The target was NAD(P)H-dependent oxidoreductase subunit E from Murdochiella, possibly a single domain of it.

Target sequence: MKVKICTGTRCVFYGADNILDNVTDLKESLYEYPSVPEGADFEIELCSCDGTCKTSEKRIAPVVTIDGEKMTKATSPQVMERILDGLQEEE

Starting nanobody, numbered sequentially along the chain: QVQLVESGGGLVQAGGSLRLSCAASGRIFSVKDMGWFRQAPGKERESVAAIDWSDGSTHYADSVKGRFTISRDNSKNTVYLQMNSLKPEDTAVYYCAAFSIEYGRYPRIIRYWGQGTQVTVSS

Predicted structure:
């Protein structure tokens, strides 16, 4: 599993830094989740803005992509739930 | 390792204008973005405007579009917020913010805050 967090100006402005902090804390604490398979892990990657935020009339920031699936207006609880659900499906 | 100093706040009548300034110092070459946030009494701090430090592109909250303009002076490492057509609803403490990315065991986005400057818009 790869979690990409956009670091574009709008994404950071709307809280991507908070998402990154919470996702990093989750990665460090996976061993505390008994429903997560032993040895399960994920990668955190920062990425540049792809320009979609700049051309959209509606706010889509923050943008988080998990294994190619894009989340718009992402929140930390949403991102963390999606990560845990993905890791729990791995046995 | 980035210090931010705001200035330009004050009391103004509705319909008036103010210009806020934020001077950055320290390890400023690591800064990727700068912007303005505000917090009214009893409300959460909200984003107002931002500027990308590399290409100068701007972003505004819907509530201030057409009234506020963010700009920068690269030679002084300073951002400005020109606030026109001020409304009582704009009354808040305005904070300058700067963002940098640090790489280590895990990547981190570091946010720096100024001390804030009061803007009061009377009716």
């Amino acid at each position: 599993m790869k979690v990409k967090i956009c670091t574009g100006t709008r994404c950071v402005f709307y809280g991507a830094d908070n998402i990154l902090d919470n996702v990093t804390d989750l990665k460090e604490s996976l061993y505390e989740y008994p429903s997560v398979p032993e040895g399960a892990d994920f990668e955190i990657e920062l990425c540049s803005c792809d320009g979609t935020c700049k051309t959209s009339e509606k706010r889509i920031a923050p943008v988080v992509t998990i294994d190619g699936e894009k989340m718009t207006k992402a929140t930390s609880p949403q991102v963390m739930e999606r990560i845990l659900d993905g890791l729990q499906e791995e046995e | 390792q980035v210090q931010l100093v705001e200035s330009g706040g004050g009391l103004v009548q509705a319909g008036g204008s103010l210009r806020l300034s934020c001077a950055a110092s320290g390890r400023i070459f690591s800064v990727k973005d700068m912007g303005w946030f505000r917090q009214a009494p009893g409300k959460e701090r909200e984003s107002v405007a931002a500027i990308d430090w590399s290409d100068g592109s701007t972003h505004y909250a819907d509530s201030v579009k057409g009234r506020f303009t963010i700009s920068r002076d690269n030679s002084k490492n300073t951002v400005y917020l020109q606030m026109n057509s001020l409304k009582p609803e704009d009354t808040a403490v305005y904070y300058c913010a700067a963002f940098s990315i640090e790489y280590g065991r895990y990547p981190r986005i570091i946010r720096y805050w100024g001390q804030g400057t009061q803007v009061t818009v009377s009716s």

All structures and binding outcomes here were computer predictions, not laboratory measurements.

## Variant 1: position 106

Y106→G, in the binder's CDR3, was predicted to be advantageous. The tyrosine had packed against target T24, K27 and E28, whereas glycine only grazed T24 and E28. Binder P107, however, gained a contact with target L20. Removing the ring and freeing the backbone may have let the loop settle more comfortably. The edit entered the parent sequence.

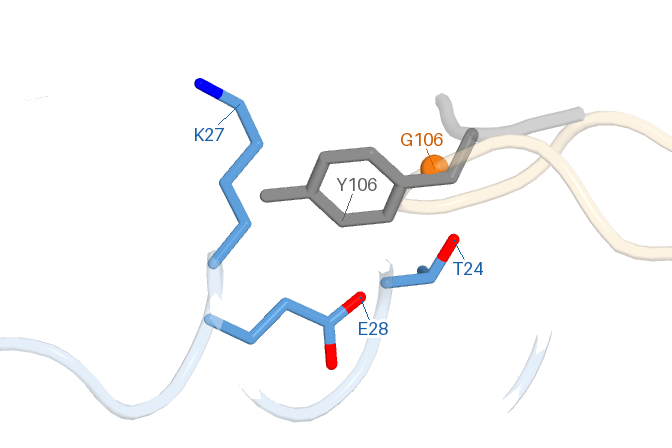
Y106→G beside target T24, K27 and E28, with the old side chain gray, the new one orange and target residues blue. Each close-up shows one of several predicted models, with close polar atoms joined by dashes; the text counts only contacts that most of the models share.

## Variant 2: position 57

The prediction for S57→D, in CDR2, was advantageous. Serine had only brushed target K54, but aspartate formed salt bridges with both R10 and K54. A negative charge seemed well matched to these two basic side chains, and the edit was carried forward.

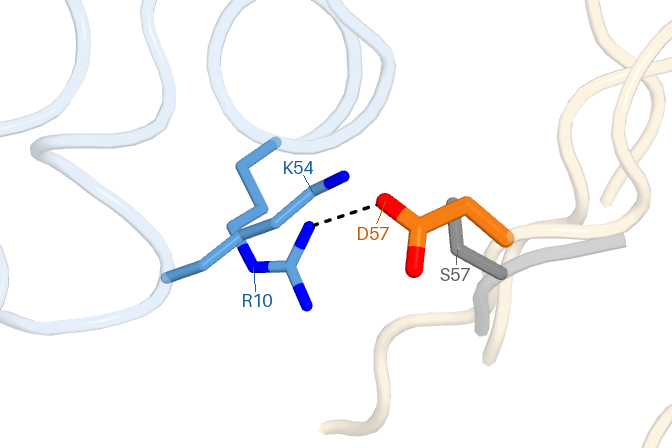
S57→D with target R10 and K54.

## Variant 3: position 101

I101→L, in CDR3, was predicted to be advantageous. Isoleucine had made glancing contact with target T7 and L46. Leucine packed against L46, a strand residue, while binder P107 lost its contacts with target I44 and L46. Leucine is the same size as isoleucine but branches farther from the backbone, which probably suited this hydrophobic spot. It joined the parent sequence.

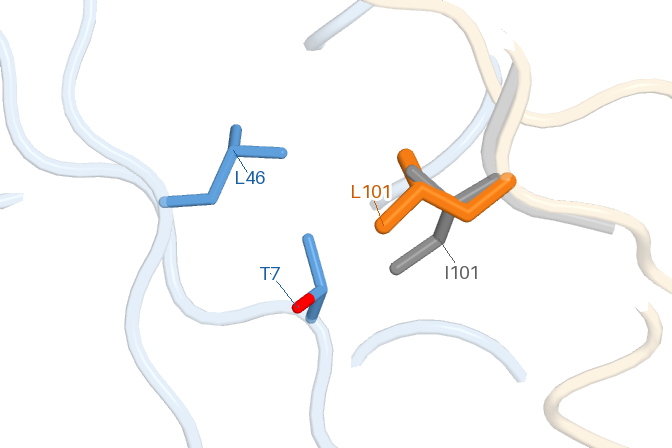
I101→L near target T7 and L46.

## Variant 4: position 111

R111→Y, in CDR3, came out as damaging in the prediction and was not kept. Arginine had formed a salt bridge with target D17, on a helix. Tyrosine hydrogen-bonded to the same aspartate and packed against it, but a neutral partner apparently could not replace the charge pairing.

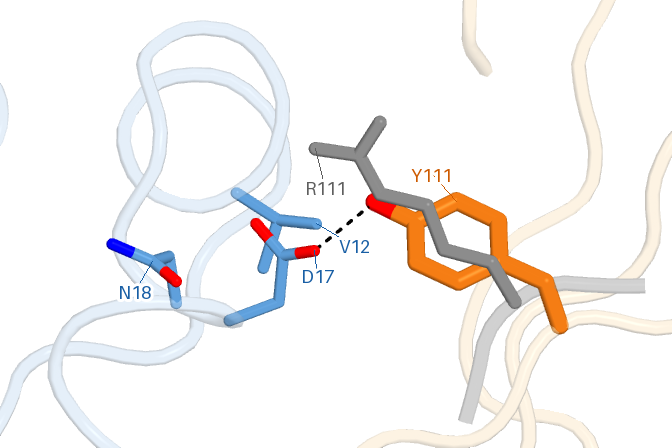
R111→Y with target V12, D17 and N18.

## Variant 5: position 58

T58→I, in CDR2, was predicted to be damaging, so threonine stayed. It had scarcely met target R10. With isoleucine, the backbone hydrogen-bonded to R10, and binder R105 began packing against target E28. These added contacts did not explain the poorer result.

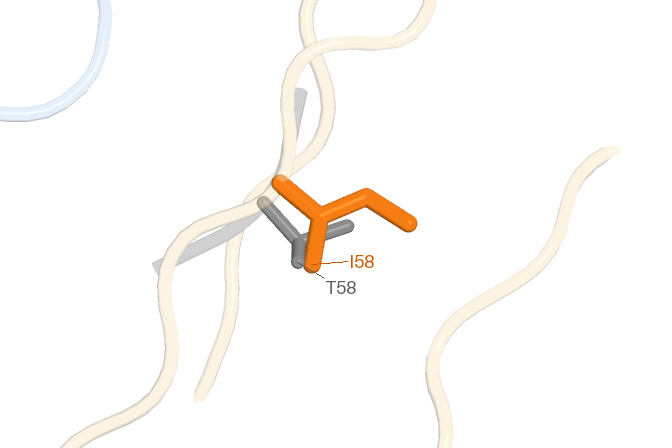
T58→I, with no target residue close enough to be drawn.

## Variant 6: position 102

The predicted effect of E102→G, in CDR3, was damaging, and it was discarded. Neither residue held a steady contact with the target, but the rest of the loop changed. Binder L101 lost target L46, binder P107 regained target I44 and L46, and binder R108 lost a salt bridge to target E28. The glutamate may have helped shape the loop without touching the target itself.

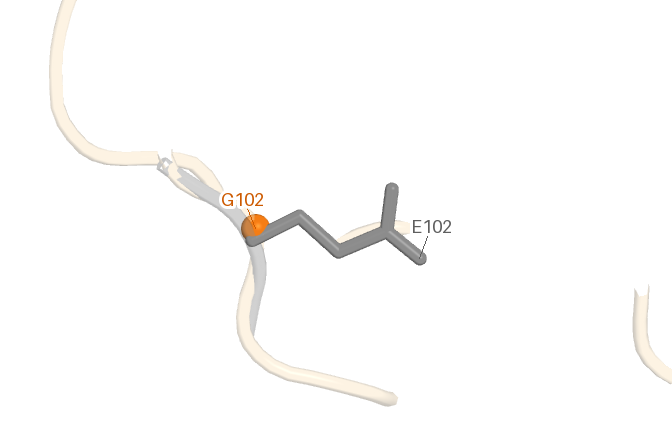
E102→G, with no target residue near enough to be shown.

## Variant 7: position 57

D57→T, in CDR2, was predicted to be damaging. The salt bridges to target R10 and K54 disappeared, leaving only faint contact with T9 and K54. Like the original serine, threonine offered a hydroxyl but no charge, which probably accounted for the loss. The parent sequence kept aspartate.

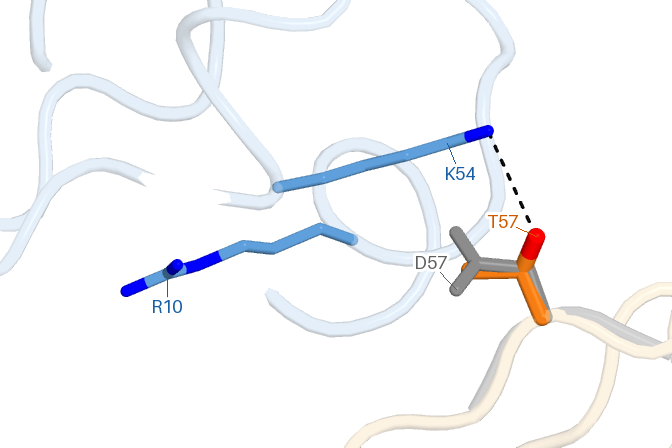
D57→T beside target R10 and K54.

## Variant 8: position 33

For D33→P, in CDR1, the prediction was damaging, and the edit was dropped. Aspartate had both hydrogen-bonded to and packed against target T9. Proline packed against T9 and V12 but lost the hydrogen bond. Binder K32 also lost its packing and hydrogen bond with target T7, suggesting that the rigid ring disturbed the neighbouring position too.

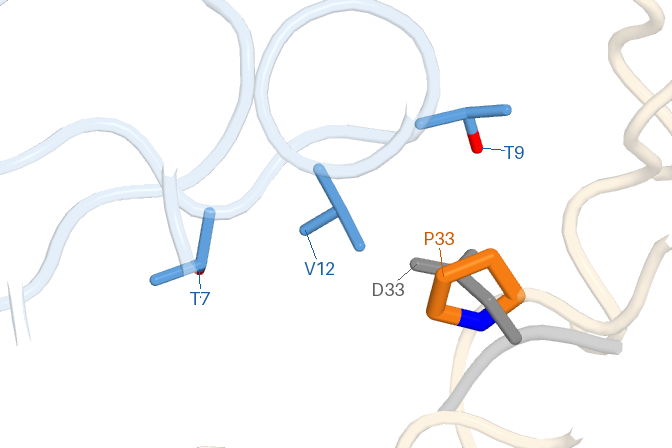
D33→P with target T7, T9 and V12.

## Variant 9: position 108

R108→K, in CDR3, was predicted to be damaging and was set aside. Arginine had packed against target T24 and formed salt bridges with D21, D25 and E28, along one helix. Lysine packed against D21 and T24 but kept only the bridge to D25. New contacts from binder R105 to target E28 and from the binder's I109 backbone to target D21 did not compensate. Arginine's broad guanidinium group seemed better able to engage several carboxylates than lysine's single amine.

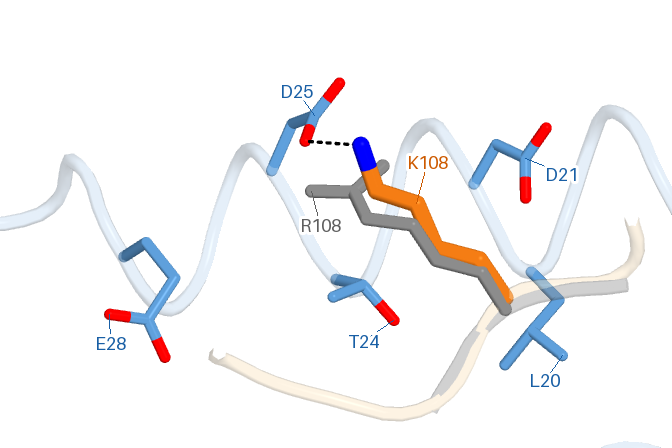
R108→K with target L20, D21, T24, D25 and E28.

## Variant 10: position 107

P107→G, in CDR3, was predicted to be severely damaging, so proline remained. The backbone hydrogen bond to target T24 survived, but the packing against L20 vanished. Besides removing a hydrophobic contact, the edit placed a second glycine beside binder G106, which may have left the loop too flexible.

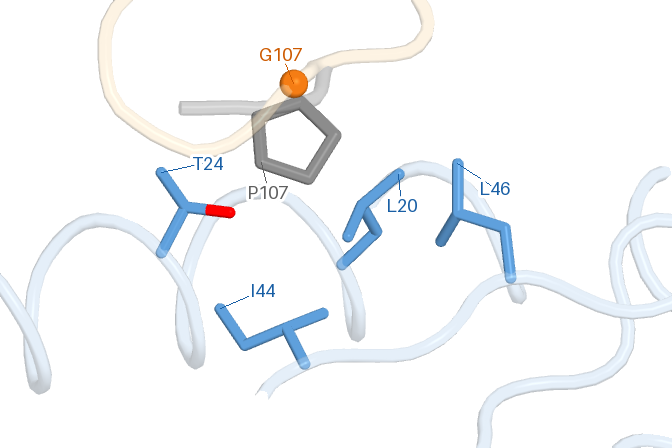
P107→G near target L20, T24, I44 and L46.

## Variant 11: position 101

A damaging outcome was predicted for L101→V, in CDR3. Leucine had packed against target L46, which the shorter valine hardly reached. Binder P107 resumed contact with target I44 and L46, as it had with isoleucine here. Both beta-branched residues thus fared worse than leucine, suggesting that shape mattered as well as hydrophobicity. Leucine was retained.

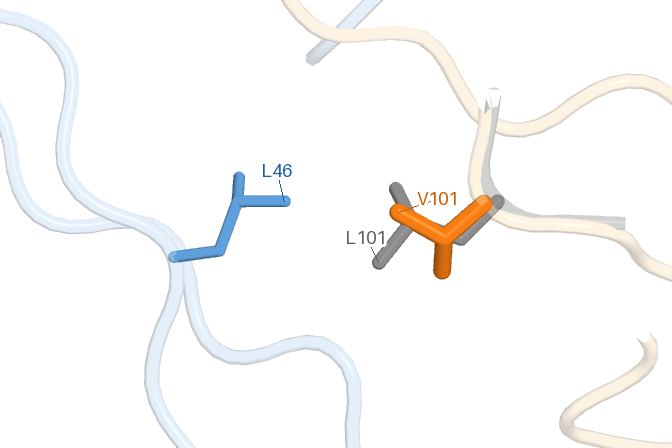
L101→V next to target L46.

## Variant 12: position 57

D57→N, in CDR2, was predicted to be damaging and was not adopted. Asparagine lost the salt bridges to target R10 and K54 and only skimmed K54. Because it closely resembles aspartate in size and shape, this comparison pointed most directly to charge as the useful property, in agreement with serine and threonine.

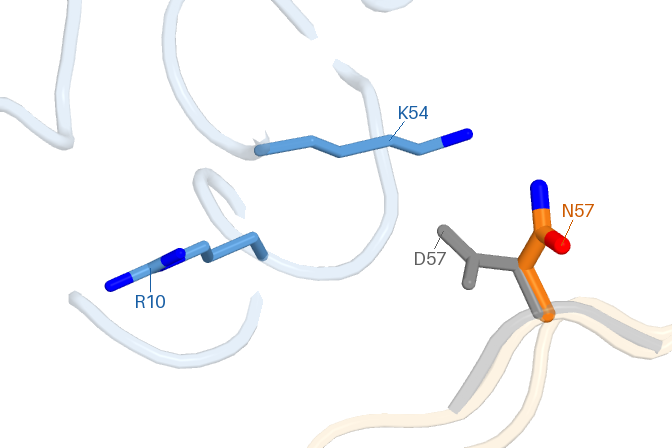
D57→N with target R10 and K54.

## Variant 13: position 109

I109→F, in CDR3, was predicted to be tolerated, with essentially no change. Phenylalanine kept isoleucine's packing against target T7, D17 and L20 and added a backbone hydrogen bond to D21. The salt bridge with target D21 passed from binder R108 to binder R111, and binder A50 lost contact with target F13. The site appeared to have room for a ring, with gains and losses roughly cancelling. The parent sequence kept isoleucine.

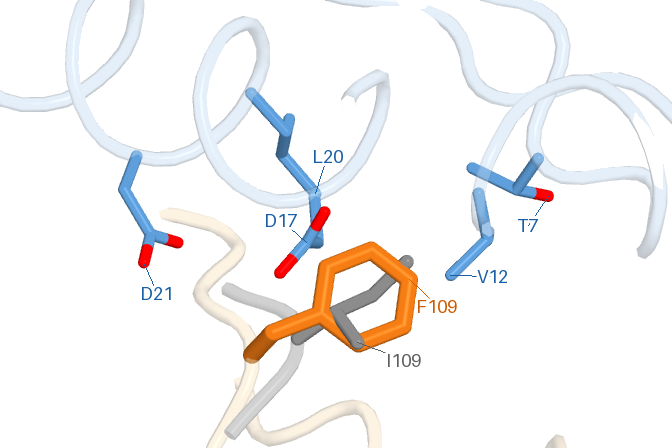
I109→F among target T7, V12, D17, L20 and D21.

## Variant 14: position 106

G106→Y, which restored the starting CDR3 residue, was predicted to be damaging. Where glycine had lightly touched target T24 and E28, tyrosine again packed against T24, K27 and E28, and binder P107 regained target L46. As in the first variant, the better prediction went with the smaller residue despite its sparser contacts, perhaps because of backbone freedom. Glycine stayed.

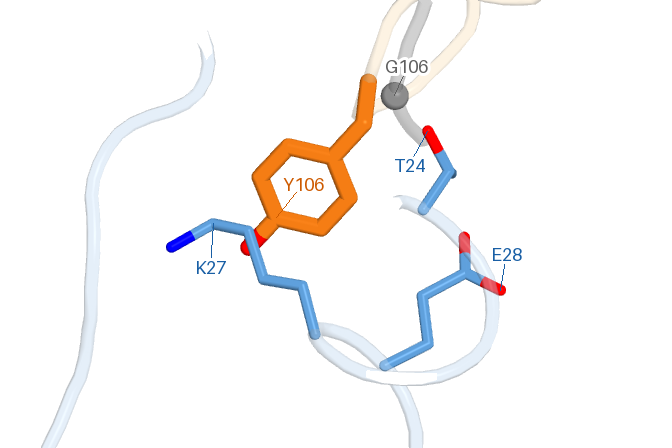
G106→Y beside target T24, K27 and E28.

## Variant 15: position 108

The prediction for R108→L, in CDR3, was strongly damaging, and the edit was rejected. Leucine packed against target D21 and T24, but the salt bridges to D21, D25 and E28 were gone. Added packing of binder R105 on target E28 and binder P107 on target L46 did not rescue it. The order of arginine, then lysine, then leucine suggested that this acidic surface rewarded positive charge, especially when shared among several partners.

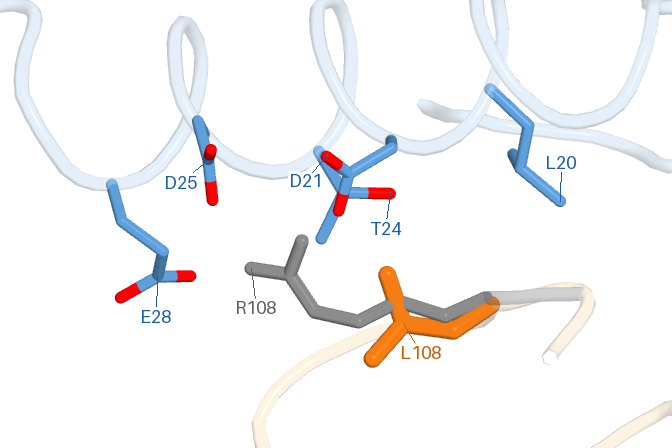
R108→L with target L20, D21, T24, D25 and E28.

## Variant 16: position 32

K32→Q, in CDR1, was predicted to be tolerated, performing about as well as the parent sequence. Glutamine preserved the hydrogen bond to the backbone of target T7, in a loop, but lost lysine's packing against that residue. Neither the packing nor the positive charge seemed essential. With no clear gain, lysine was kept.

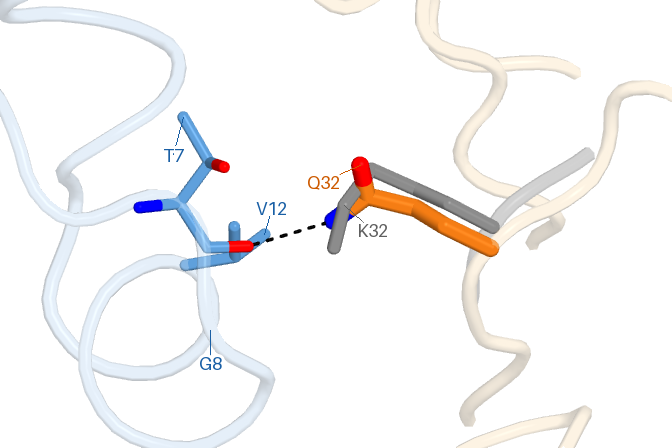
K32→Q near target T7, G8 and V12.

## Variant 17: position 51

The predicted effect of I51→Y, in CDR2, was neutral, and it was not carried forward. Isoleucine had been in marginal contact with target T9, and tyrosine made no lasting contact, although binder D52 now packed against T9. This side chain probably contributed little directly to the interface.

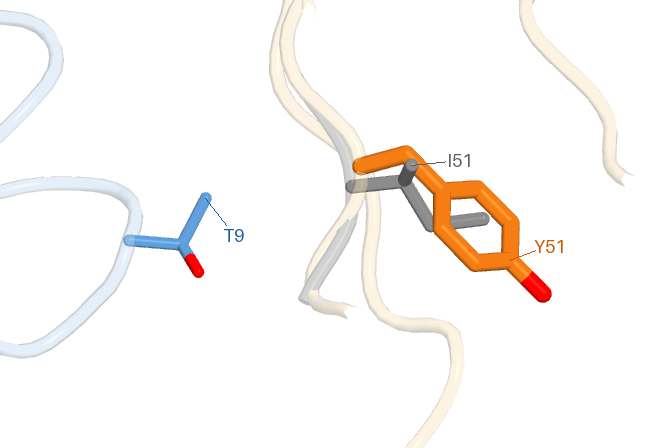
I51→Y with target T9.

## Variant 18: position 99

F99→T, in CDR3, was predicted to be severely damaging, and phenylalanine stayed. Its ring had packed against target V12 and D17. With threonine, the binder could not be placed reliably on the target, so no new contacts could be described. The large hydrophobic side chain may have been an anchor that a small polar one could not replace.

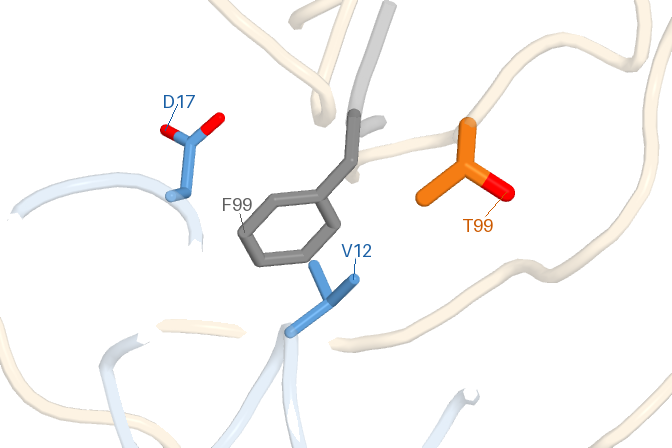
F99→T with target V12 and D17.

## The resulting design

The best design carried Y106→G + S57→D + I101→L. It was predicted to bind far better than the starting nanobody, although confidence in its modelled interface was only moderate.

Final sequence: QVQLVESGGGLVQAGGSLRLSCAASGRIFSVKDMGWFRQAPGKERESVAAIDWSDGDTHYADSVKGRFTISRDNSKNTVYLQMNSLKPEDTAVYYCAAFSLEYGRGPRIIRYWGQGTQVTVSS

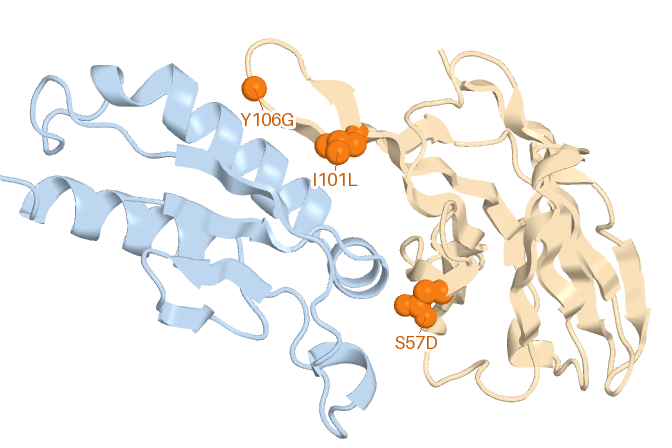
The whole final complex, with the target pale blue, the binder pale orange and side chains that differ from the start as orange spheres.

## What the target wanted

The predictions favored matched charges in separate regions. Binder D57 paired with target R10 and K54, binder R108 with target D21, D25 and E28, and binder R111 with target D17. Every neutral replacement at these positions fared worse, and even lysine fell short at 108.

They also favored well-fitted hydrophobic side chains: binder F99 against target V12 and D17, L101 against target L46, and P107 against target L20, preceded by glycine at 106. Binder position 109 accepted isoleucine or phenylalanine. In CDR1, D33 hydrogen-bonded to target T9, and either lysine or glutamine served at 32. Binder S47, A50 and H59 covered target F13, with H59 also engaging R10 and Y14, but these positions were never varied.

The predictions argued against shrinking binder F99, beta-branched residues at 101, tyrosine at 106, proline at 33, isoleucine at 58, and glycine at 102 or 107. Overall, they favored a binder that combined charge pairing with close hydrophobic fit and preserved the residues that appeared to shape CDR3.